Designing a nanobody against an ankyrin repeat protein

Our target is an ankyrin repeat domain-containing protein from a Gammaproteobacteria bacterium: MRCARFKQSLSGLPVSLTLLPNGVTITETENENIGSASLFNAIIKHQTNMIRSLLRVGIDLNTRNIEGTTPLMAAAEYGVEDITRILLENGASTTALNNDNESAYDIAVKNKHFDIAKLISPDEKITPSPG

Our starting binder is a nanobody of 121 residues: QVQLVESGGGLVQAGGSLRLSCAASGFTFSDENMAWYRQAPGKEREWVAAIHSSGDETRYADSVKGRFTISRDNAKNTVYLQMNSLKPEDTAVYYCNVKLYSYYEGPDEYWGQGTQVTVSA

Predicted starting complex, target first:
Amino acid sequence: MRCARFKQSLSGLPVSLTLLPNGVTITETENENIGSASLFNAIIKHQTNMIRSLLRVGIDLNTRNIEGTTPLMAAAEYGVEDITRILLENGASTTALNNDNESAYDIAVKNKHFDIAKLISPDEKITPSPG
Amino acid sequence: QVQLVESGGGLVQAGGSLRLSCAASGFTFSDENMAWYRQAPGKEREWVAAIHSSGDETRYADSVKGRFTISRDNAKNTVYLQMNSLKPEDTAVYYCNVKLYSYYEGPDEYWGQGTQVTVSA
């Protein structure tokens, strides 16, 4: 449900606001223009509160950067467990493939984030160690 | 051992169709994404299509979008490439590909022997 509109932030950045009980709103046009770059930056910098704010305004979780990377793939690459959980809870695709034909699960395993790989695909097996 | 065996290649006239198959063994097929690549004479190998292990997501190179369809049958451990509206520039050896991720390092990449597709004008 739409909650609240944002007031303009003290930094002067125009923020399209879903109206929260505290008076915050965001528009759909600003969502499209801000969303992909801001979402990826927030993931890389582990800015969990920014992630929640962007998701409340309806940022497209299936957006892709020029490498074909989705937000979930970025979280898997950088090993950011709390952001991974937030993205999954908000319906991020677990089956999308980047330009190297890797899913977020594959990226988590490649980067040795095995706890995150389990979050993304709990039933999938990681190849066991030798021996 | 990981084995990928392509079949279904051949000679076809432009505008025709072929269906390639890749039979896979030596790994848990239903856990792995699969891809098709191709290599024309004197050119670098290029990616053609990919499919998620579940079958729910596919990707295609721009040059083949709308003409080629990748699919898989996890019960038969087989990935397919349906190639329609074939053009002479589709002439290449087509390779099946899998990347396997392991606890220690990754990915280990495996290729089939390839199957020749020749599209005559």

We number sequentially along each chain, without an antibody numbering scheme. Every structure and outcome you will meet is a computed prediction, untested at the bench.

The site spans target loops around Thr95 to Glu102, a helical surface bearing Asp106, Val109, Lys110 and Phe114, and the tail from Glu124 onward. The binder's CDR2 lies along the loops, CDR3 crosses the helical surface toward the tail, and CDR1 reaches both Asn101 and Glu124. We compare each candidate with the baseline, the best design so far.

1. We begin in CDR2, changing binder Arg59 to Tyr. The arginine lies along target Leu97, Asn98 and Asn99, and hydrogen bonds to Asn99, Asn101 and the Asn98 backbone. Should this mutation be adopted, the target is predicted to be held far more weakly. No reliable complex emerges, probably because a rigid ring cannot reproduce the bonds of arginine's long, flexible side chain. We keep Arg59.

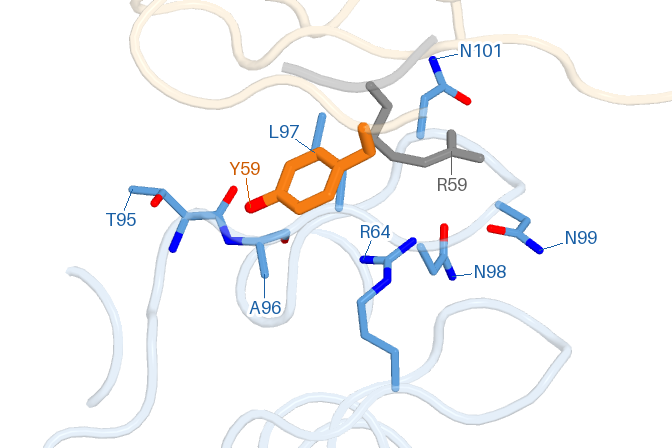
Binder Arg59 to Tyr near target Leu97, Asn98, Asn99 and Asn101, with the old side chain gray, the new one orange and target residues blue. Here and below, any dashes link polar atoms that lie close in one sampled model; the discussion ignores those that don't recur across predictions.

2. Next is Asp31 to Met in CDR1, where the aspartate sits near target Glu124, another negative charge. The predicted effect is favorable for binding. Methionine only grazes target Glu124, Lys125 and Ile126, and binder Tyr104 loses its backbone hydrogen bond to target Lys112. With so little new contact, relief of charge repulsion is the likely benefit. Met31 joins the baseline.

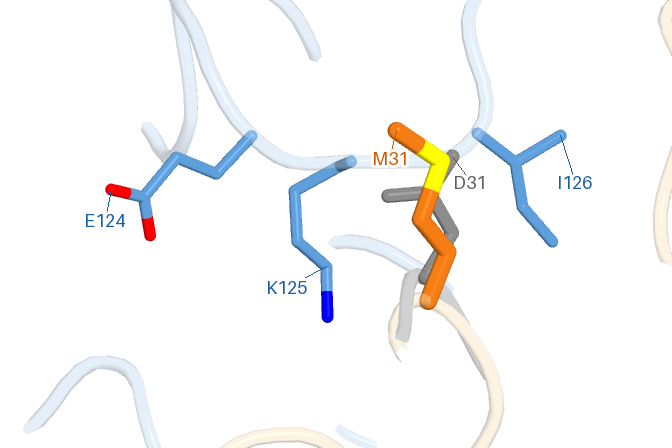
Binder Asp31 to Met beside target Glu124, Lys125 and Ile126.

3. This candidate combines Asn33 to Asp in CDR1, Ala50 to Gln in CDR2 and Tyr101 to Trp in CDR3. Asn33 hydrogen bonds to target Asp106 and the Asn101 backbone, and Ala50 rests against that same asparagine. Binder Tyr101 bonds to target Glu102 and lies over Asp106, Val109 and Lys110. With all three changed, binding is expected to fall far below the baseline. The binder finds no dependable placement. Aspartate could repel Asp106, and the larger residues could crowd the interface, but we cannot separate these effects. We keep none.

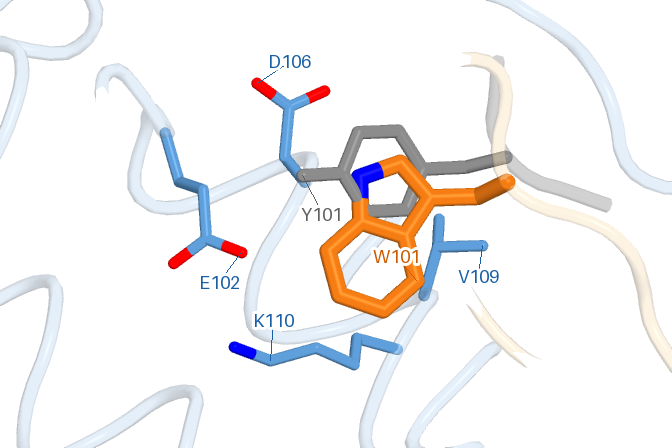
Binder Tyr101 to Trp, overlaid on the earlier pose, with target Glu102, Asp106, Val109 and Lys110.

4. Now take Glu57 to Phe in CDR2. The glutamate forms a salt bridge with target Arg64 and touches Thr95 and Ala96. Swapped into the baseline, phenylalanine boosts predicted binding. The ring keeps Thr95 and Ala96 and also reaches Leu97. Covering this largely nonpolar patch apparently outweighs losing the salt bridge, along with contacts from binder Trp47 to target Asn101 and binder Tyr101 to target Val109. We carry Phe57 forward.

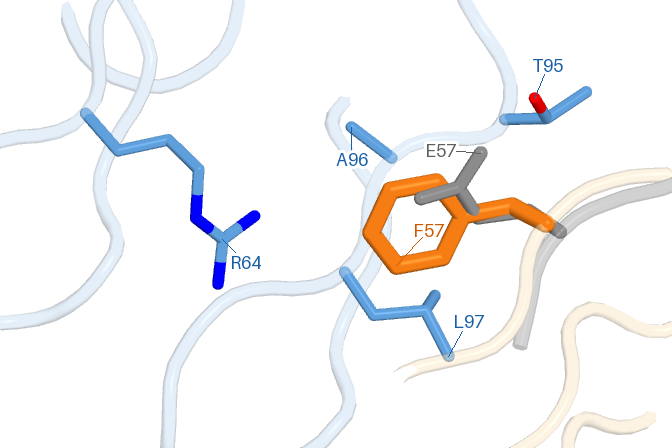
Binder Glu57 to Phe with target Arg64, Thr95, Ala96 and Leu97.

5. Nearby we change Ser54 to Gln; the serine just brushes target Thr95. With glutamine, the modelled hold on the target loosens sharply. The new side chain finds no lasting partner, and binder His52 loses target Leu97, although binder Asp56, Tyr103 and Pro107 gain contacts. A longer residue may unsettle this CDR2 turn, but the contacts hardly explain so large a drop. Ser54 stays.

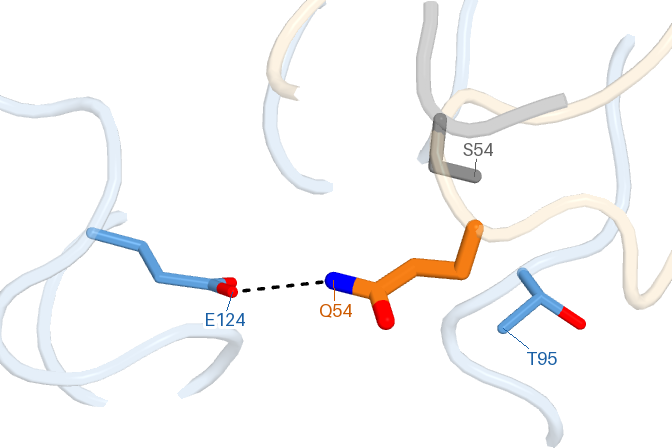
Binder Ser54 to Gln with target Thr95 and Glu124.

6. Then comes Phe57 to Gln, replacing the ring that covers target Thr95, Ala96 and Leu97. Checked in silico, this looks like a major downgrade. Glutamine retains Thr95 and Ala96 but misses Leu97, which binder Asn33 also stops touching, while binder Trp47 regains target Asn101. Both glutamate and glutamine miss the leucine, suggesting that a broad hydrophobic face is what counts. We keep Phe57.

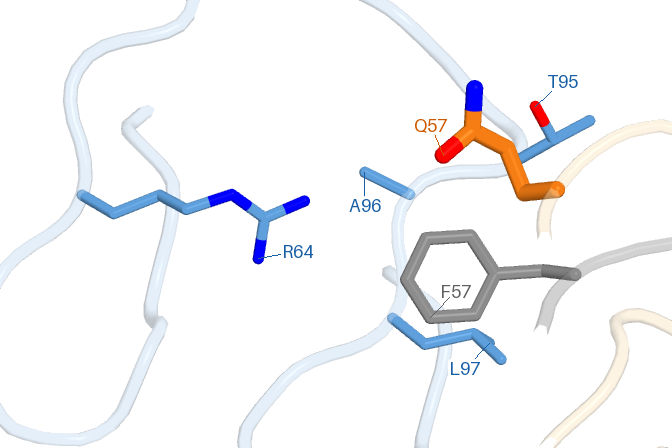
Binder Phe57 to Gln with target Arg64, Thr95, Ala96 and Leu97.

7. Moving to CDR3, we try Tyr103 to Glu. In the current baseline, this tyrosine leans on target Phe114 and bonds through its backbone to Lys112. Should glutamate be adopted, the target is expected to be held about equally tightly. Both interactions survive, so the ring seems dispensable: a backbone bond needs no particular side chain. The baseline stands.

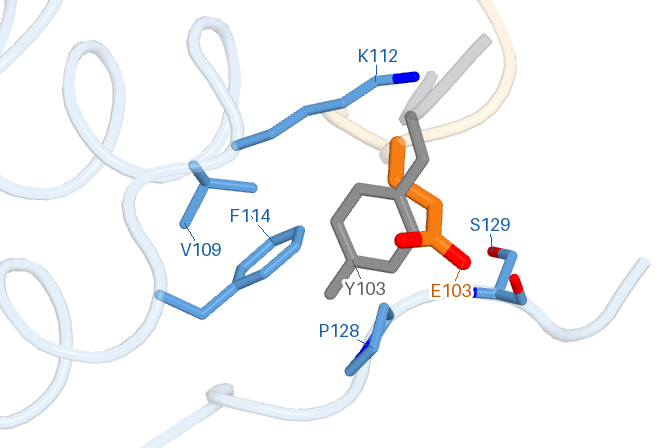
Binder Tyr103 to Glu with target Val109, Lys112, Phe114, Pro128 and Ser129.

8. At the same position we try Tyr103 to Phe, removing the hydroxyl from the residue that meets target Lys112 and Phe114. The computed effect is roughly neutral for binding. Phenylalanine preserves those interactions and adds target Ile126 and Thr127, perhaps too peripheral for extra contact to matter. We retain tyrosine.

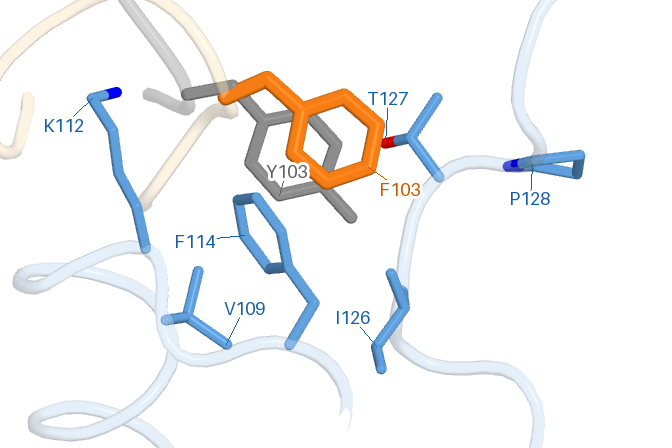
Binder Tyr103 to Phe with target Lys112, Phe114, Ile126 and Thr127.

9. Back in CDR1, we change Asn33 to Tyr. The asparagine touches target Leu97 and hydrogen bonds to Asp106 and the Asn101 backbone. For this candidate, binding is expected to decrease steeply from the baseline. No trustworthy arrangement results. A bulky ring probably cannot fit where the short amide reaches its partners, and Asn33 remains.

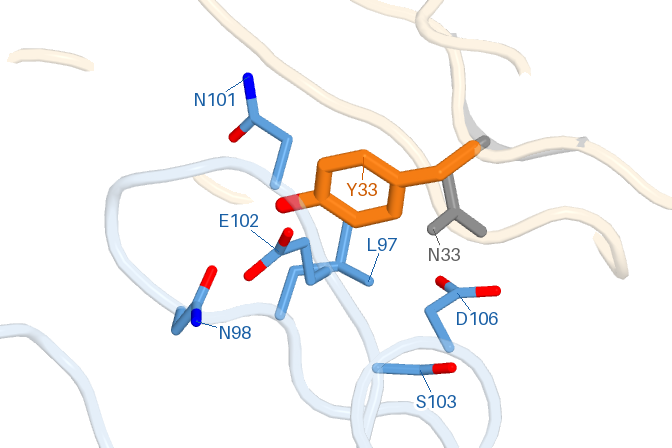
Binder Asn33 to Tyr, overlaid on the earlier pose, with target Leu97, Asn101 and Asp106.

10. Here we combine Met31 to Asp, Phe57 to Glu and, in CDR3, Leu100 to Pro. Met31 now skims target Thr127, Phe57 covers Thr95 through Leu97, and Leu100 has no persistent partner. Swapped into the baseline, the set severely impairs predicted binding and leaves the docking uncertain. It undoes both earlier gains, giving us the starting sequence plus a proline. Since the start does dock, proline may also be distorting CDR3. We discard the set.

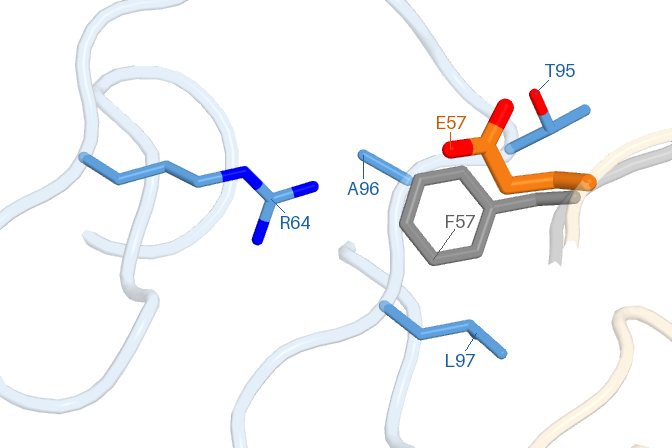
Binder Phe57 to Glu with target Arg64, Thr95, Ala96 and Leu97.

11. This candidate carries Ser54 to Asn and Asp56 to Ser in CDR2, with Pro107 to His in CDR3. Ser54 and Asp56 lightly touch target Thr95, and Pro107 grazes Lys110. With these mutations, the predicted hold loosens greatly. Ser56 gains a hydrogen bond to Thr95 and Asn54 still brushes it, but His107 has no stable contact and binder Arg59 loses target Leu97. Altered loop shapes could be responsible, though no single mutation can be blamed. The baseline is unchanged.

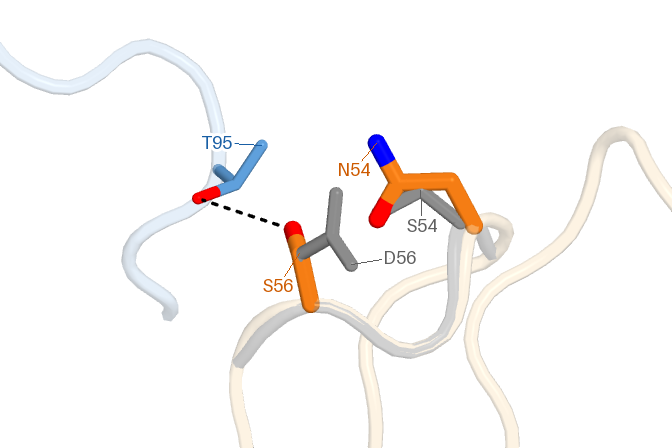
Binder Asp56 to Ser and Ser54 to Asn beside target Thr95, with the old binder overlaid on the new pose.

12. Consider Thr28 to Tyr in CDR1, where threonine makes glancing contact with target Ser129 and Pro130. Checked computationally, it looks like a wash. Tyrosine settles against nothing on the target, suggesting that this edge position contributes little. We stay with Thr28.

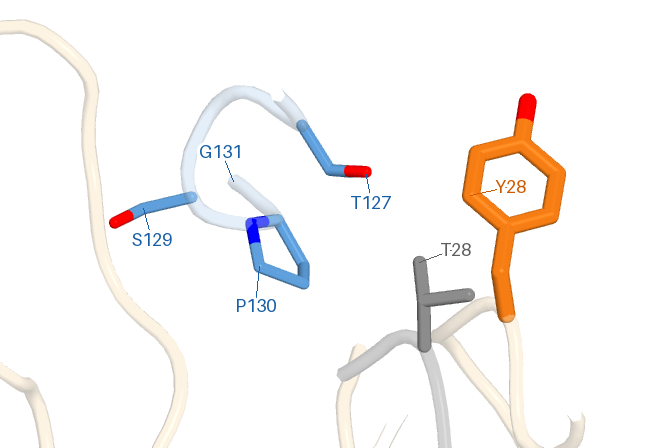
Binder Thr28 to Tyr with target Thr127, Ser129, Pro130 and Gly131.

13. Now Asn33 to Gln lengthens, by one methylene, the amide that meets target Leu97, Asn101 and Asp106. Should we adopt it, the target is predicted to be held much more weakly. The complex cannot be modelled with confidence. Since the chemical group is the same, exact reach seems essential here. We keep asparagine.

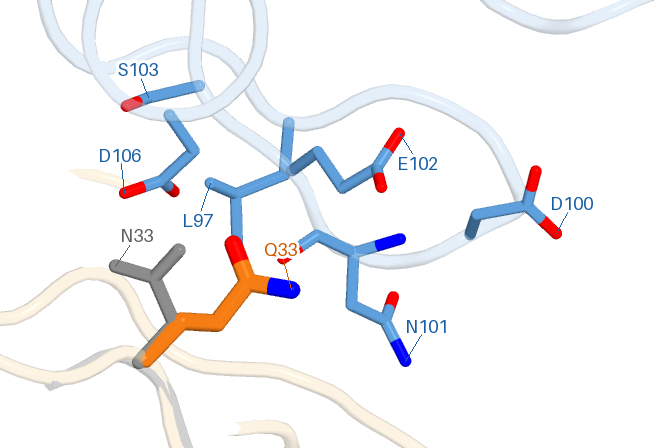
Binder Asn33 to Gln, overlaid on the earlier pose, with target Leu97, Asn101 and Asp106.

14. We next combine Met31 to Phe in CDR1 with Leu100 to Arg and Ser102 to Leu in CDR3. The methionine skims target Thr127, while the other two lack consistent target contacts. The predicted effect is favorable for binding. Phe31 rests against target Lys125, Leu102 meets Ser129, and Arg100 remains without a partner. Binder Tyr104 gains target Phe114, while binder Lys99 loses its bond to the target Asp100 backbone. Better packing along the tail is a plausible reason, but credit belongs to the group. All three enter the baseline.

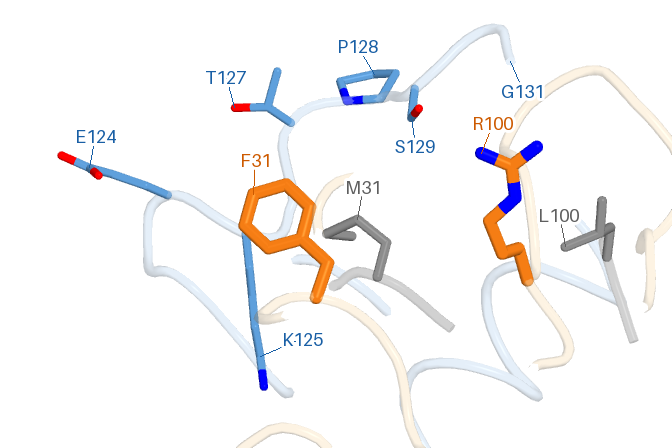
Binder Met31 to Phe and Leu100 to Arg with target Glu124, Lys125, Thr127 and Ser129.

15. At the end of CDR1 we change Ala35 to Ser, where alanine sits at the fringe of target Asn101. With serine in place, binding is expected to drop far below the baseline, and no convincing complex forms. So faint a contact does not explain this; perhaps the hydroxyl disturbs a confined space. Ala35 stays.

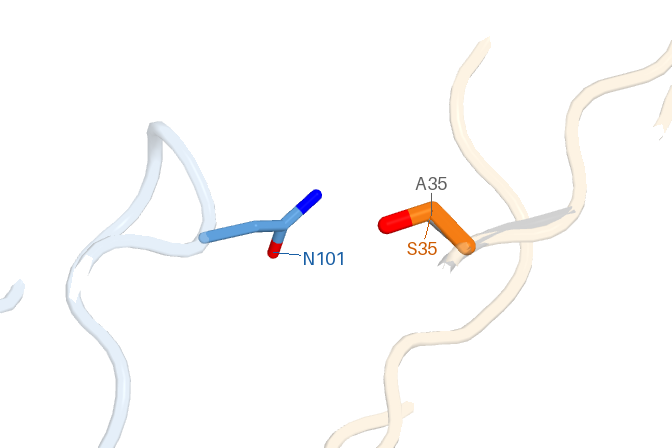
Binder Ala35 to Ser, overlaid on the earlier pose, beside target Asn101.

16. In CDR2 we try Ala50 to Val, where alanine's methyl group sits against target Asn101. Swapped into the baseline, valine strongly impairs modelled binding. The binder has no reliable position on the target. The branched side chain probably crowds Asn101, as glutamine may have done in candidate 3. We keep Ala50.

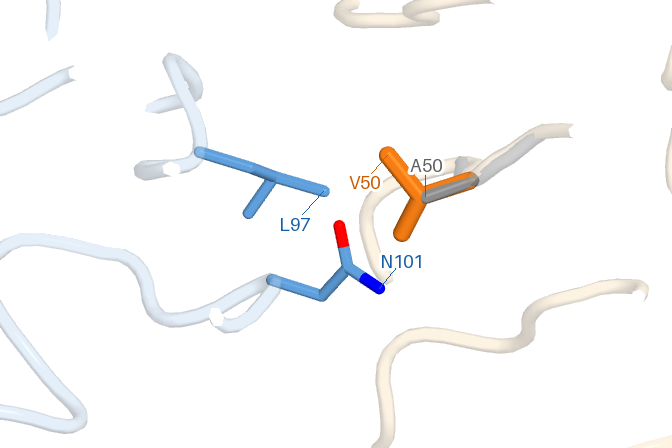
Binder Ala50 to Val, overlaid on the earlier pose, with target Leu97 and Asn101.

The best design overall is candidate 14, carrying Phe31, Phe57, Arg100 and Leu102. It is predicted to bind far better than the start, with a confidently modelled interface.

Its sequence is: QVQLVESGGGLVQAGGSLRLSCAASGFTFSFENMAWYRQAPGKEREWVAAIHSSGDFTRYADSVKGRFTISRDNAKNTVYLQMNSLKPEDTAVYYCNVKRYLYYEGPDEYWGQGTQVTVSA

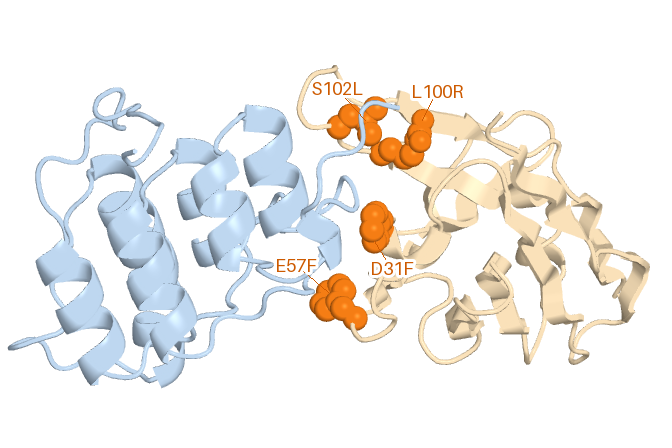
The whole final complex, with the target pale blue, the binder pale orange and side chains that differ from the start as orange spheres.

So what does this target want? The predictions favor a close fit around its Asn101: binder Asn33 and Arg59 supply hydrogen bonds, while Ala35 and Ala50 stay small and nonpolar. Beside this center, they favor a hydrophobic ring at binder position 57, covering target Thr95 to Leu97 alongside binder His52, even at the cost of a salt bridge. Binder Tyr101 spans target Glu102 to Lys110, though it is never changed alone.

Toward the target's tail, the predictions favor an uncharged, hydrophobic residue at binder position 31, with Phe31, Arg100 and Leu102 supported only as a set. Binder positions 28 and 103 tolerate the substitutions tried, without gain. The things to avoid are negative charge near target Glu124, polar residues at binder position 57, a longer side chain at 54, probably proline at 100, and added bulk around target Asn101, where even conservative mutations bring large predicted losses.